# Mutating a nanobody against a Planctomycetota phosphoesterase

The target was a phosphoesterase from a Planctomycetota bacterium.

Target sequence: MPATMFAFISDIHSNTEALSTVLADIDARGADKIYCLGDVIGYGPEPRVTLKTIMERCEFSLLGNHEHGAMFYATDFNPKARAAIEWTKAQLNDASFPRDENFRLWNYISEMPETQTVGDIMLVHGSPKDPVRDYTLPGDVADPERMAERYKKMGACRICFVGHSHVPGVYEDGNGFQSPEQVNGQFQVGDKKTIVNIGSVGQPRDGDPRLSYVTYDAEASTVNFHRLDYDYRATMSKIRATELPDYLADRLAVGR

Starting nanobody, numbered sequentially rather than by an antibody scheme: QVQLVESGGGLVQPGGSLRLSCAASGIDFEDSVMGWYRQAPGKQRELVARSIPDEFTEYADSVKGRFTISRDNDKSTVYLQMNSLKPEDTAVYYCNIDRGYFSRGGEPLSWGQGTQVTVSS

In silico complex, binder last:
């Protein structure tokens, strides 16, 4: 029989402590497959380590806006975010590492798909409308036409998993947005098209510093949200030891 | 408690300009997702512009190049500069905070009271 439990992780943002913690939890649950929805790099202090780990542990990673910014022009980013992207690029191009290792990291990034389908499941970083850049935020339910366009772009897929906003929850056509708390950590996918934001492993932004990820029981069509403590103080210390802005460390302690 | 107060609406001729303001209190303004939405009579509410603090600004296609969202962190105020106004821009304009950044299970949005913009010759 094919795999029945999937783990979805996203927005790792070069955070080794969070990535190690989430992978240990996934292993303990016995997930059949692990998929990354993008933003493996950016903001955090260890882009090389996290990228290599994703290459080894995940079926694939999608292209996030930070990978896109690193490969191309970071024109959409504010000056602080652009500085963080340039620092990350310097780490991936560090000449003290073997040239062929740096090539392998960049080749992996260059081959990241923008969208992927697994059965009736759509995977994108941003949204079905714009897979890399479009944010799906809770406030979007106040613009029904914007939400309707996203559901339409899902095509035949019943459910879509996204990241990018770092704010987990469920968008169900006709039923607006529900946070993981409002669904008691578990959501049964019904007949309506559904978009699930899995939150961020490496940089939560919903006021909770614990990493966020999702498992999906494909046979039961059940989404489970998970929140885990991790050693974010170690991550903060690593960020402060770099040229990255201290703000990027400070936010980890408060989940913002 | 989060409070949002919009101002700057009014009556203007086609081609004119207005600047909307939204003063926020009771929240960490610098880290907030702030947005402007509008609702015209008989239409659904739509996003006009959104500021995401360390990422992008987003604009509805209908206002790109004419409207600019900006922030003043010292005054905890978000602005919407509206240039080259058209009759179809007539609506009540609302600012909001997407509260998902600050609440694990609370309401995702805080709204202002709205300010009327009327574009007519």
């Amino acid at each position: 029989m094919p795999a029945t439990m999937f783990a979805f992780i996203s927005d790792i943002h070069s955070n080794t402590e969070a990535l190690s913690t989430v992978l240990a939890d996934i292993d303990a649950r016995g997930a059949d497959k692990i998929y990354c929805l993008g933003d493996v790099i950016g903001y955090g202090p260890e882009p090389r380590v996290t990228l290599k780990t994703i290459m080894e542990r995940c079926e694939f990673s999608l292209l996030g806006n930070h990978e896109h910014g690193a490969m191309f022009y970071a024109t959409d980013f504010n000056p602080k975010a652009r500085a963080a992207i340039e620092w990350t690029k310097a780490q991936l191009n560090d000449a003290s590492f073997p040239r062929d290792e740096n090539f392998r990291l960049w080749n992996y990034i260059s081959e990241m798909p923008e969208t992927q389908t697994v059965g009736d499941i759509m995977l994108v970083h941003g949204s079905p409308k714009d897979p890399v850049r479009d944010y799906t935020l809770p406030g979007d339910v106040a613009d029904p036409e914007r939400m309707a366009e996203r559901y339409k772009k899902m095509g035949a897929c019943r459910i879509c998993f996204v990241g990018h906003s770092h704010v987990p929850g469920v968008y169900e056509d006709g039923n607006g947005f529900q946070s993981p708390e409002q669904v008691n950590g578990q959501f049964q996918v019904g007949d309506k098209k559904t978009i699930v934001n899995i939150g961020s492993v490496g940089q939560p932004r919903d006021g909770d510093p614990r990493l966020s990820y999702v498992t999906y029981d494909a046979e039961a069509s059940t989404v489970n949200f998970h929140r885990l403590d991790y050693d974010y103080r170690a991550t903060m210390s690593k960020i402060r030891a770099t040229e990255l802005p201290d703000y990027l460390a400070d936010r980890l302690a408060v989940g913002r | 408690q989060v409070q949002l107060v919009e101002s700057g609406g009014g009556l203007v001729q086609p081609g004119g300009s207005l600047r909307l303001s939204c003063a926020a209190s009771g929240i960490d303004f610098e880290d907030s997702v702030m947005g402007w939405y509008r609702q015209a009579p008989g239409k659904q509410r739509e996003l006009v512009a959104r500021s995401i603090p360390d990422e992008f600004t987003e604009y509805a296609d209908s206002v790109k190049g004419r409207f600019t969202i900006s922030r003043d962190n010292d005054k905890s105020t978000v602005y919407l500069q509206m240039n080259s106004l058209k009759p179809e821009d007539t609506a009540v304009y609302y600012c909001n905070i997407d509260r998902g950044y600050f609440s694990r299970g609370g309401e995702p949005l805080s709204w202002g009271q709205g300010t009327q913009v009327t574009v007519s010759s």

All structures and binding effects described here were predicted by computation, and none was measured.

## CDR1 and target Arg256

The first mutant, Asp31Tyr, replaced a CDR1 aspartate that only grazed target Arg256. Relative to the starting design, it was predicted to favor complex formation. The tyrosine lay against Arg256, probably because an aromatic ring suits arginine's flat, charged end, although binder Phe102 lost its contact there. This mutant became the template, the best design so far and the basis for further mutations.

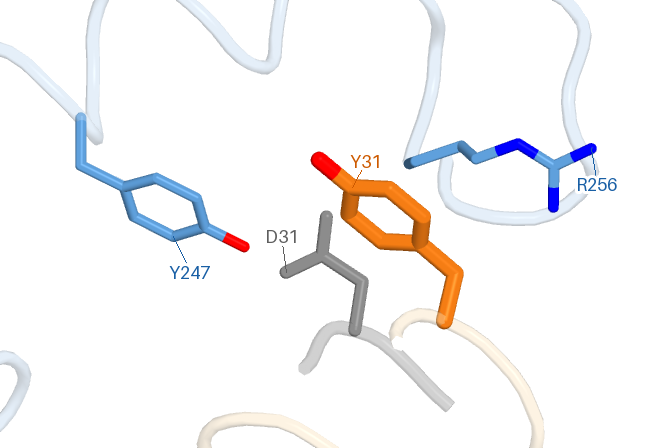
Asp31Tyr, with the old side chain in gray, the new one in orange, and target Tyr247 and Arg256 in blue. In every panel, a dashed line is a polar contact in that particular model; the text follows the consensus of the predictions, so the two can differ.

## CDR3 and the surfaces facing it

Gly105Ser changed a CDR3 glycine with no lasting target contact. Introduced into the template, it was a neutral change for predicted binding. The serine found no steady partner either, which likely explained the result, and Gly105 stayed.

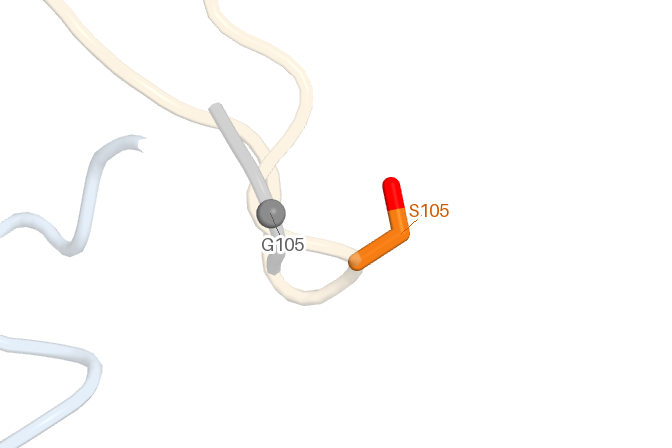
Gly105Ser, with the old binder laid onto the new pose and no target residue near enough to draw.

Leu109Asn replaced a CDR3 leucine that had no consistent contact in this template. With it, the modelled binder held the target more firmly. Asn109 rested on target Gly139 and hydrogen-bonded to its backbone, while binder Asp98 and Pro108 settled against target Gly139 and Pro138, respectively. An amide can pair with exposed backbone as leucine cannot, a plausible source of the gain. The mutation was kept.

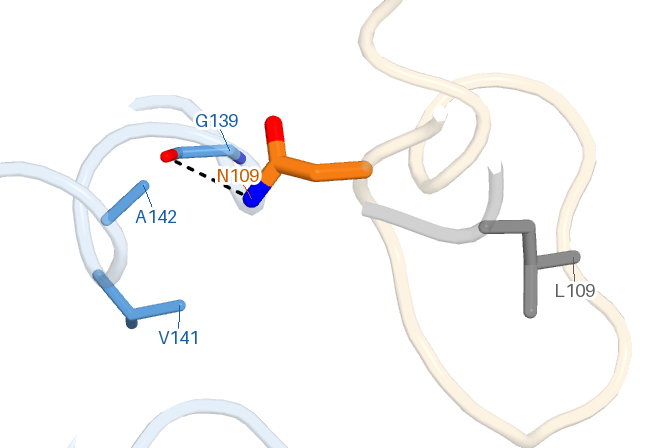
Leu109Asn beside target Gly139, Val141 and Ala142, with the old binder laid onto the new pose.

Ser103Gly removed a CDR3 side chain at the fringe of target Ser179. Upon this mutation, the complex was predicted to form more readily. Gly103 merely brushed target Asp206, but binder Ile52 and Tyr101 both gained contact with target Leu137. Glycine's flexibility may have let the loop seat better. This mutant became the template.

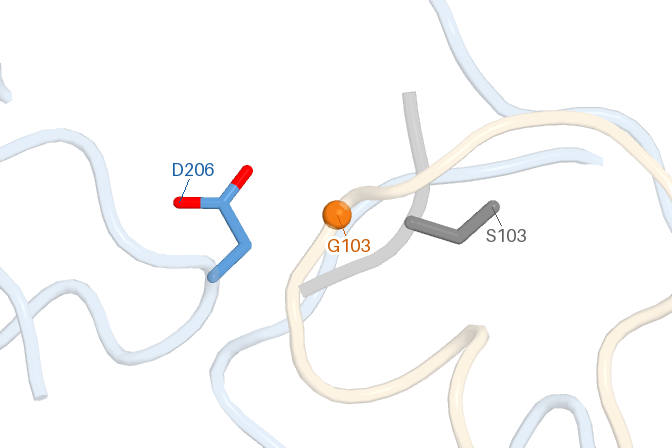
Ser103Gly near target Asp206.

Asn109Leu restored leucine in place of the asparagine bonded to target Gly139. This variant was computed to be a weaker binder than the template. Leucine still touched Gly139, but the hydrogen bond was gone, as was binder Ile52's contact with target Leu137. Proximity alone was apparently insufficient, and Asn109 stayed.

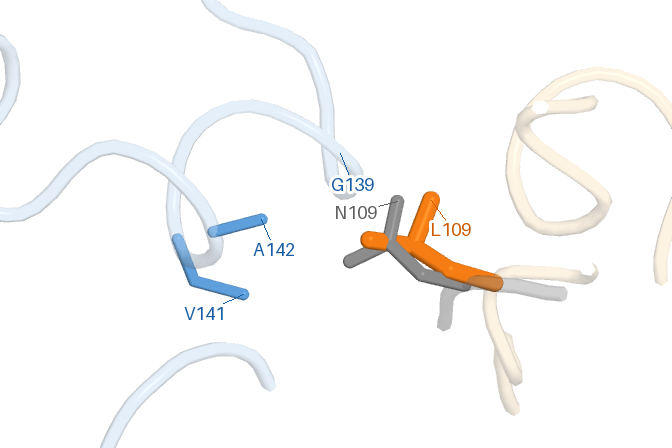
Asn109Leu beside target Gly139, Val141 and Ala142.

Tyr31Phe+Gly105Ala+Gly106Arg+Asn109Ser altered the ring on target Arg256, two CDR3 glycines near target Gln182, and the amide bonded to target Gly139. The predicted interaction was far weaker than the template's. Ala105 gained a backbone hydrogen bond to Gln182, but Phe31, Arg106 and Ser109 only skimmed the target. Losing the bond from position 109 probably contributed, though the effects could not be separated.

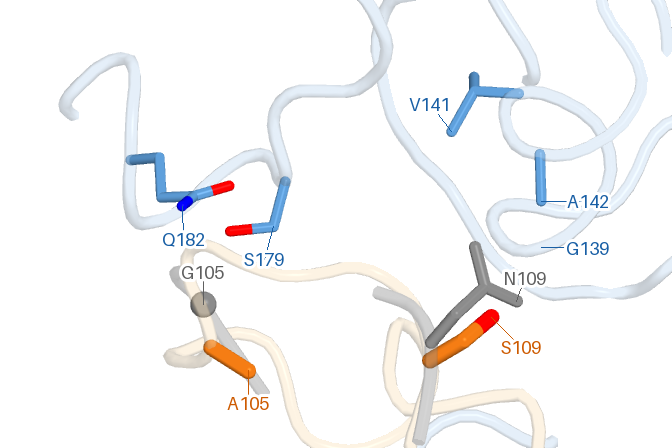
Asn109Ser and Gly105Ala with target Gly139, Val141, Ala142, Ser179 and Gln182.

## The target stretch from Tyr135 to Gly139

Phe56Met exchanged a CDR2 ring that leaned on target Tyr135. In the model, it seemed to leave complex formation unaffected. Methionine covered the same tyrosine, suggesting that this contact did not require a ring. The template kept Phe56.

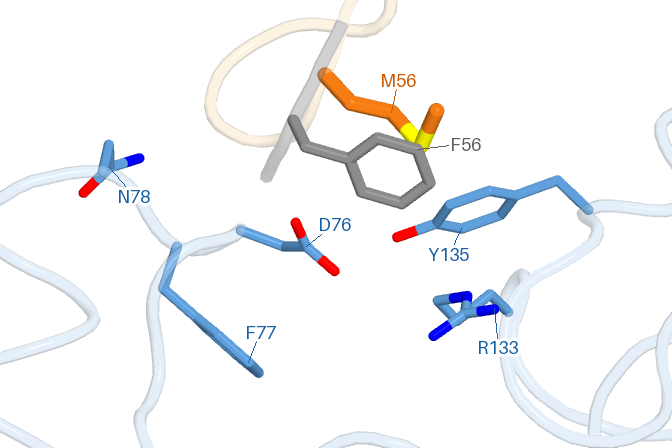
Phe56Met among target Asp76, Phe77, Asn78, Arg133 and Tyr135.

Asp98Trp replaced a CDR3 aspartate that sat against target Pro138 and Gly139 and hydrogen-bonded to the latter's backbone. It was a large setback for predicted binding. Tryptophan spread across target Leu137, Pro138 and Gly139, but the bond vanished, and binder Tyr37 lost its hold on target Gly139 and Ala142. Added nonpolar surface apparently could not replace the hydrogen bonds.

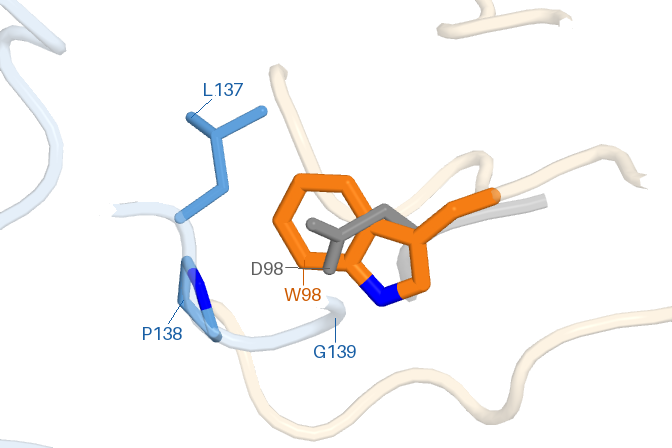
Asp98Trp against target Leu137, Pro138 and Gly139.

Val33Tyr enlarged a CDR1 residue that scarcely reached target Leu137. With it, the binder was predicted to hold the target less firmly. Yet the tyrosine touched target Tyr135 and Leu137 and hydrogen-bonded to target Arg205 and the Ser165 backbone. Binder Ile52 and Tyr101 lost contact with Leu137, so the ring may have displaced more useful neighbors.

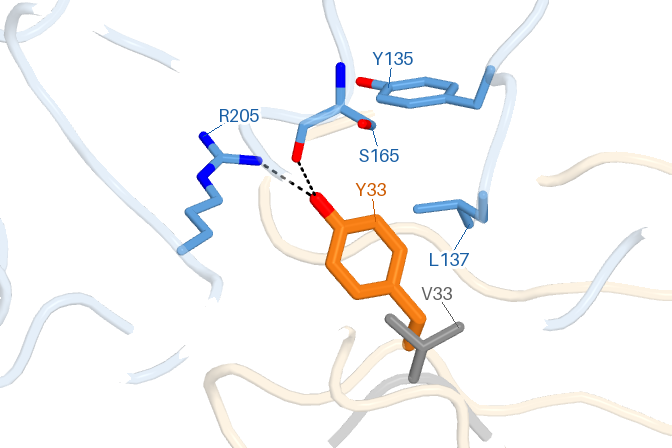
Val33Tyr with target Tyr135, Leu137, Ser165 and Arg205.

Tyr31Phe+Gly100Phe+Tyr101Arg+Gly105Lys changed the ring on target Arg256, two lightly engaged CDR3 glycines, and a tyrosine lying across target Leu137, Val167 and Arg205. The modelled complex formed less readily. Phe31 kept the Arg256 contact and Phe100 covered target Leu137, Pro138, Val167 and Asp206, but Arg101 and Lys105 hardly met the target. Losing Tyr101's packing was one possible cause among several.

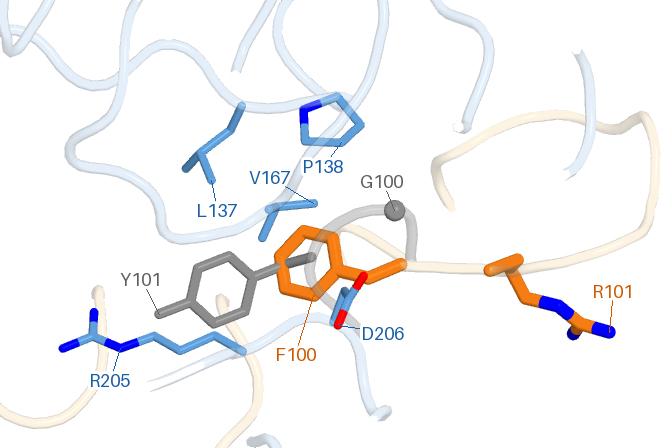
Tyr101Arg and Gly100Phe with target Leu137, Pro138, Val167, Arg205 and Asp206, the old binder laid onto the new pose.

Val33Ile added a single carbon to the valine near target Leu137. This variant was a weaker predicted binder than the template. Isoleucine reached Leu137, but binder Tyr101 lost its packing against target Leu137, Val167 and Arg205. As with tyrosine, extra bulk here seemed to come at Tyr101's expense, and Val33 stayed.

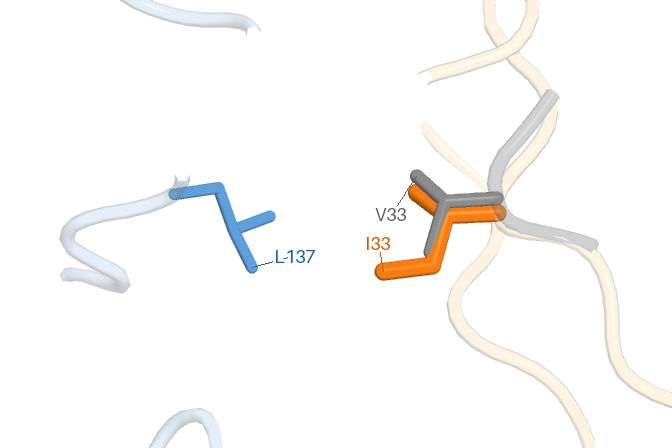
Val33Ile beside target Leu137.

## Target Arg256 and contacts across the three loops

Tyr31Arg put a positive side chain in place of the ring on target Arg256. The resulting interaction was computed to be much weaker than the template's. Arg31 still touched Arg256, but now brought like charges together. Repulsion was the likely penalty, and Tyr31 was retained.

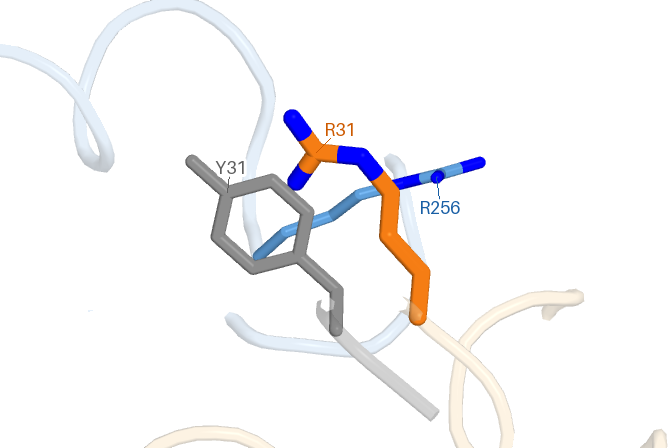
Tyr31Arg beside target Arg256.

Ser32Asp+Phe56Ser+Phe102Gly+Pro108Leu changed an unengaged CDR1 serine and residues resting on target Tyr135, Arg256 and Pro138, respectively. Together they were predicted to favor complex formation. Asp32 formed a salt bridge with target Arg256 and Leu108 met target Phe177, while Ser56 and Gly102 made only glancing contact. The new charge pair and hydrophobic contact may have outweighed the lost rings, but no single mutation could be credited. All four entered the template.

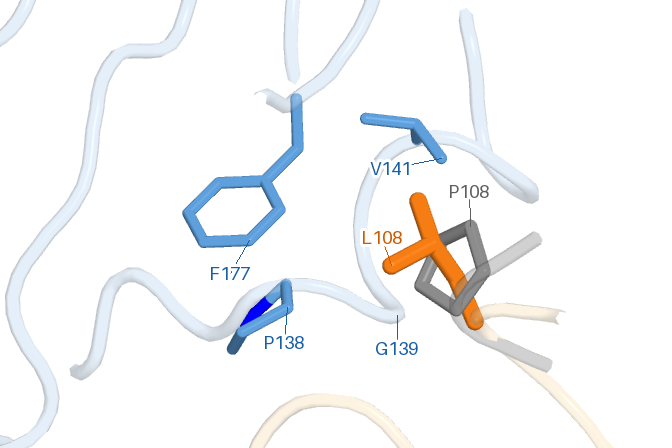
Pro108Leu with target Pro138, Gly139, Val141 and Phe177.

Asp54Thr altered a CDR2 residue that lay against target Tyr247 and bonded through its backbone to target Tyr43. It was neutral for predicted binding and was not kept. Threonine preserved the Tyr247 contact and hydrogen-bonded to target Arg251, while its backbone bond shifted to target Asn78. Binder Tyr101 lost its hydrogen bond to target Arg205, so gains and losses perhaps cancelled.

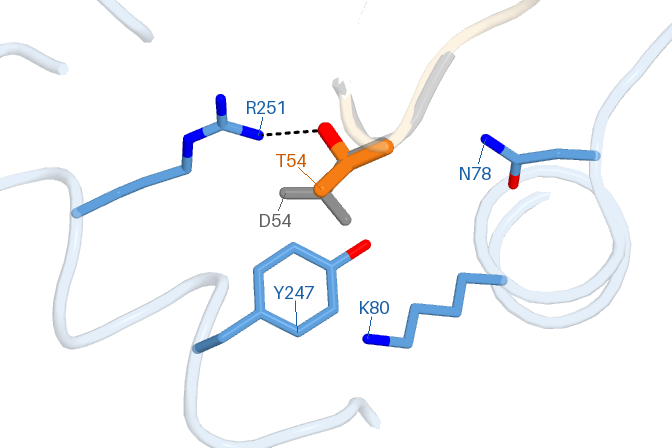
Asp54Thr among target Asn78, Lys80, Tyr247 and Arg251.

Asp98Ser shortened the side chain that touched target Pro138 and bonded to target Gly139. With it, the modelled binder held the target far less firmly. Serine hardly reached Gly139, and binder Tyr37 again lost contact with target Ala142. Both a larger and a smaller residue had now forfeited the backbone bond, suggesting that aspartate's reach and polarity mattered together.

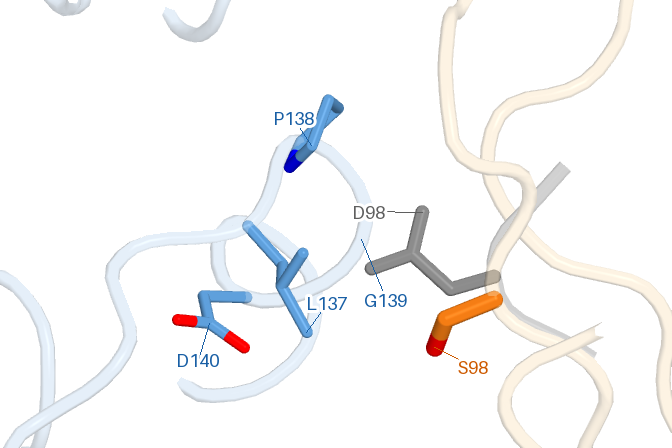
Asp98Ser with target Leu137, Pro138, Gly139 and Asp140.

Asp32Asn+Ser56Arg+Gly105Ser+Asn109Asp changed the salt-bridge partner of target Arg256, a serine grazing target Asp76 and Tyr135, a free glycine, and the amide bonded to target Gly139. The complex was predicted to form much less readily. Arg56 paired with target Asp76 but also approached the like charge of target Arg133, and Ser105 made little contact. Asn32 and Asp109 had no steady partners, which probably outweighed any gain, though the individual costs were unresolved.

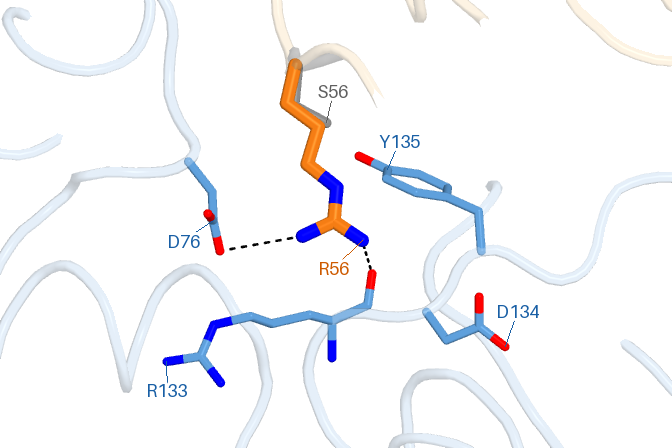
Ser56Arg among target Asp76, Arg133, Asp134 and Tyr135.

## The whole interface

The best design carried Asp31Tyr+Ser32Asp+Phe56Ser+Phe102Gly+Ser103Gly+Pro108Leu+Leu109Asn. It was predicted to bind far better than the starting nanobody, with a confidently modelled interface.

Final sequence: QVQLVESGGGLVQPGGSLRLSCAASGIDFEYDVMGWYRQAPGKQRELVARSIPDESTEYADSVKGRFTISRDNDKSTVYLQMNSLKPEDTAVYYCNIDRGYGGRGGELNSWGQGTQVTVSS

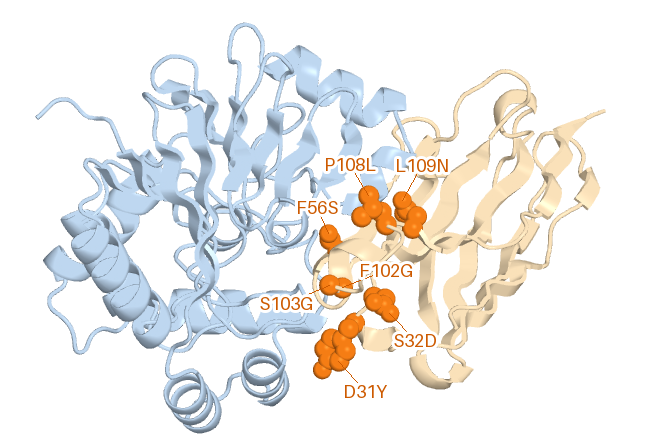
The final complex, with the target in pale blue, the binder in pale orange, and side chains that differ from the start as orange spheres.

The predictions favored hydrogen bonds to the backbone of target Gly139, supplied by binder Asp98 and Asn109 alongside framework Tyr37. At target Arg256, they favored tyrosine at binder position 31. An acid at 32 for that same arginine and a leucine at 108 for target Phe177 were supported only as part of a combination.

Around target Leu137, the preferred arrangement was a compact valine at binder position 33, with Tyr101 spanning target Leu137, Val167 and Arg205, apparently helped by glycine at 103. Binder Arg50 and Glu55 formed salt bridges with target Asp140 and Arg205, respectively, but were never varied. Positions 54, 56 and 105 tolerated the single substitutions tried.

The predictions argued against positive charge at binder position 31, extra bulk at 33, and replacements at 98 or 109 that gave up the backbone bonds. New contacts were no guarantee of improvement when they displaced existing ones.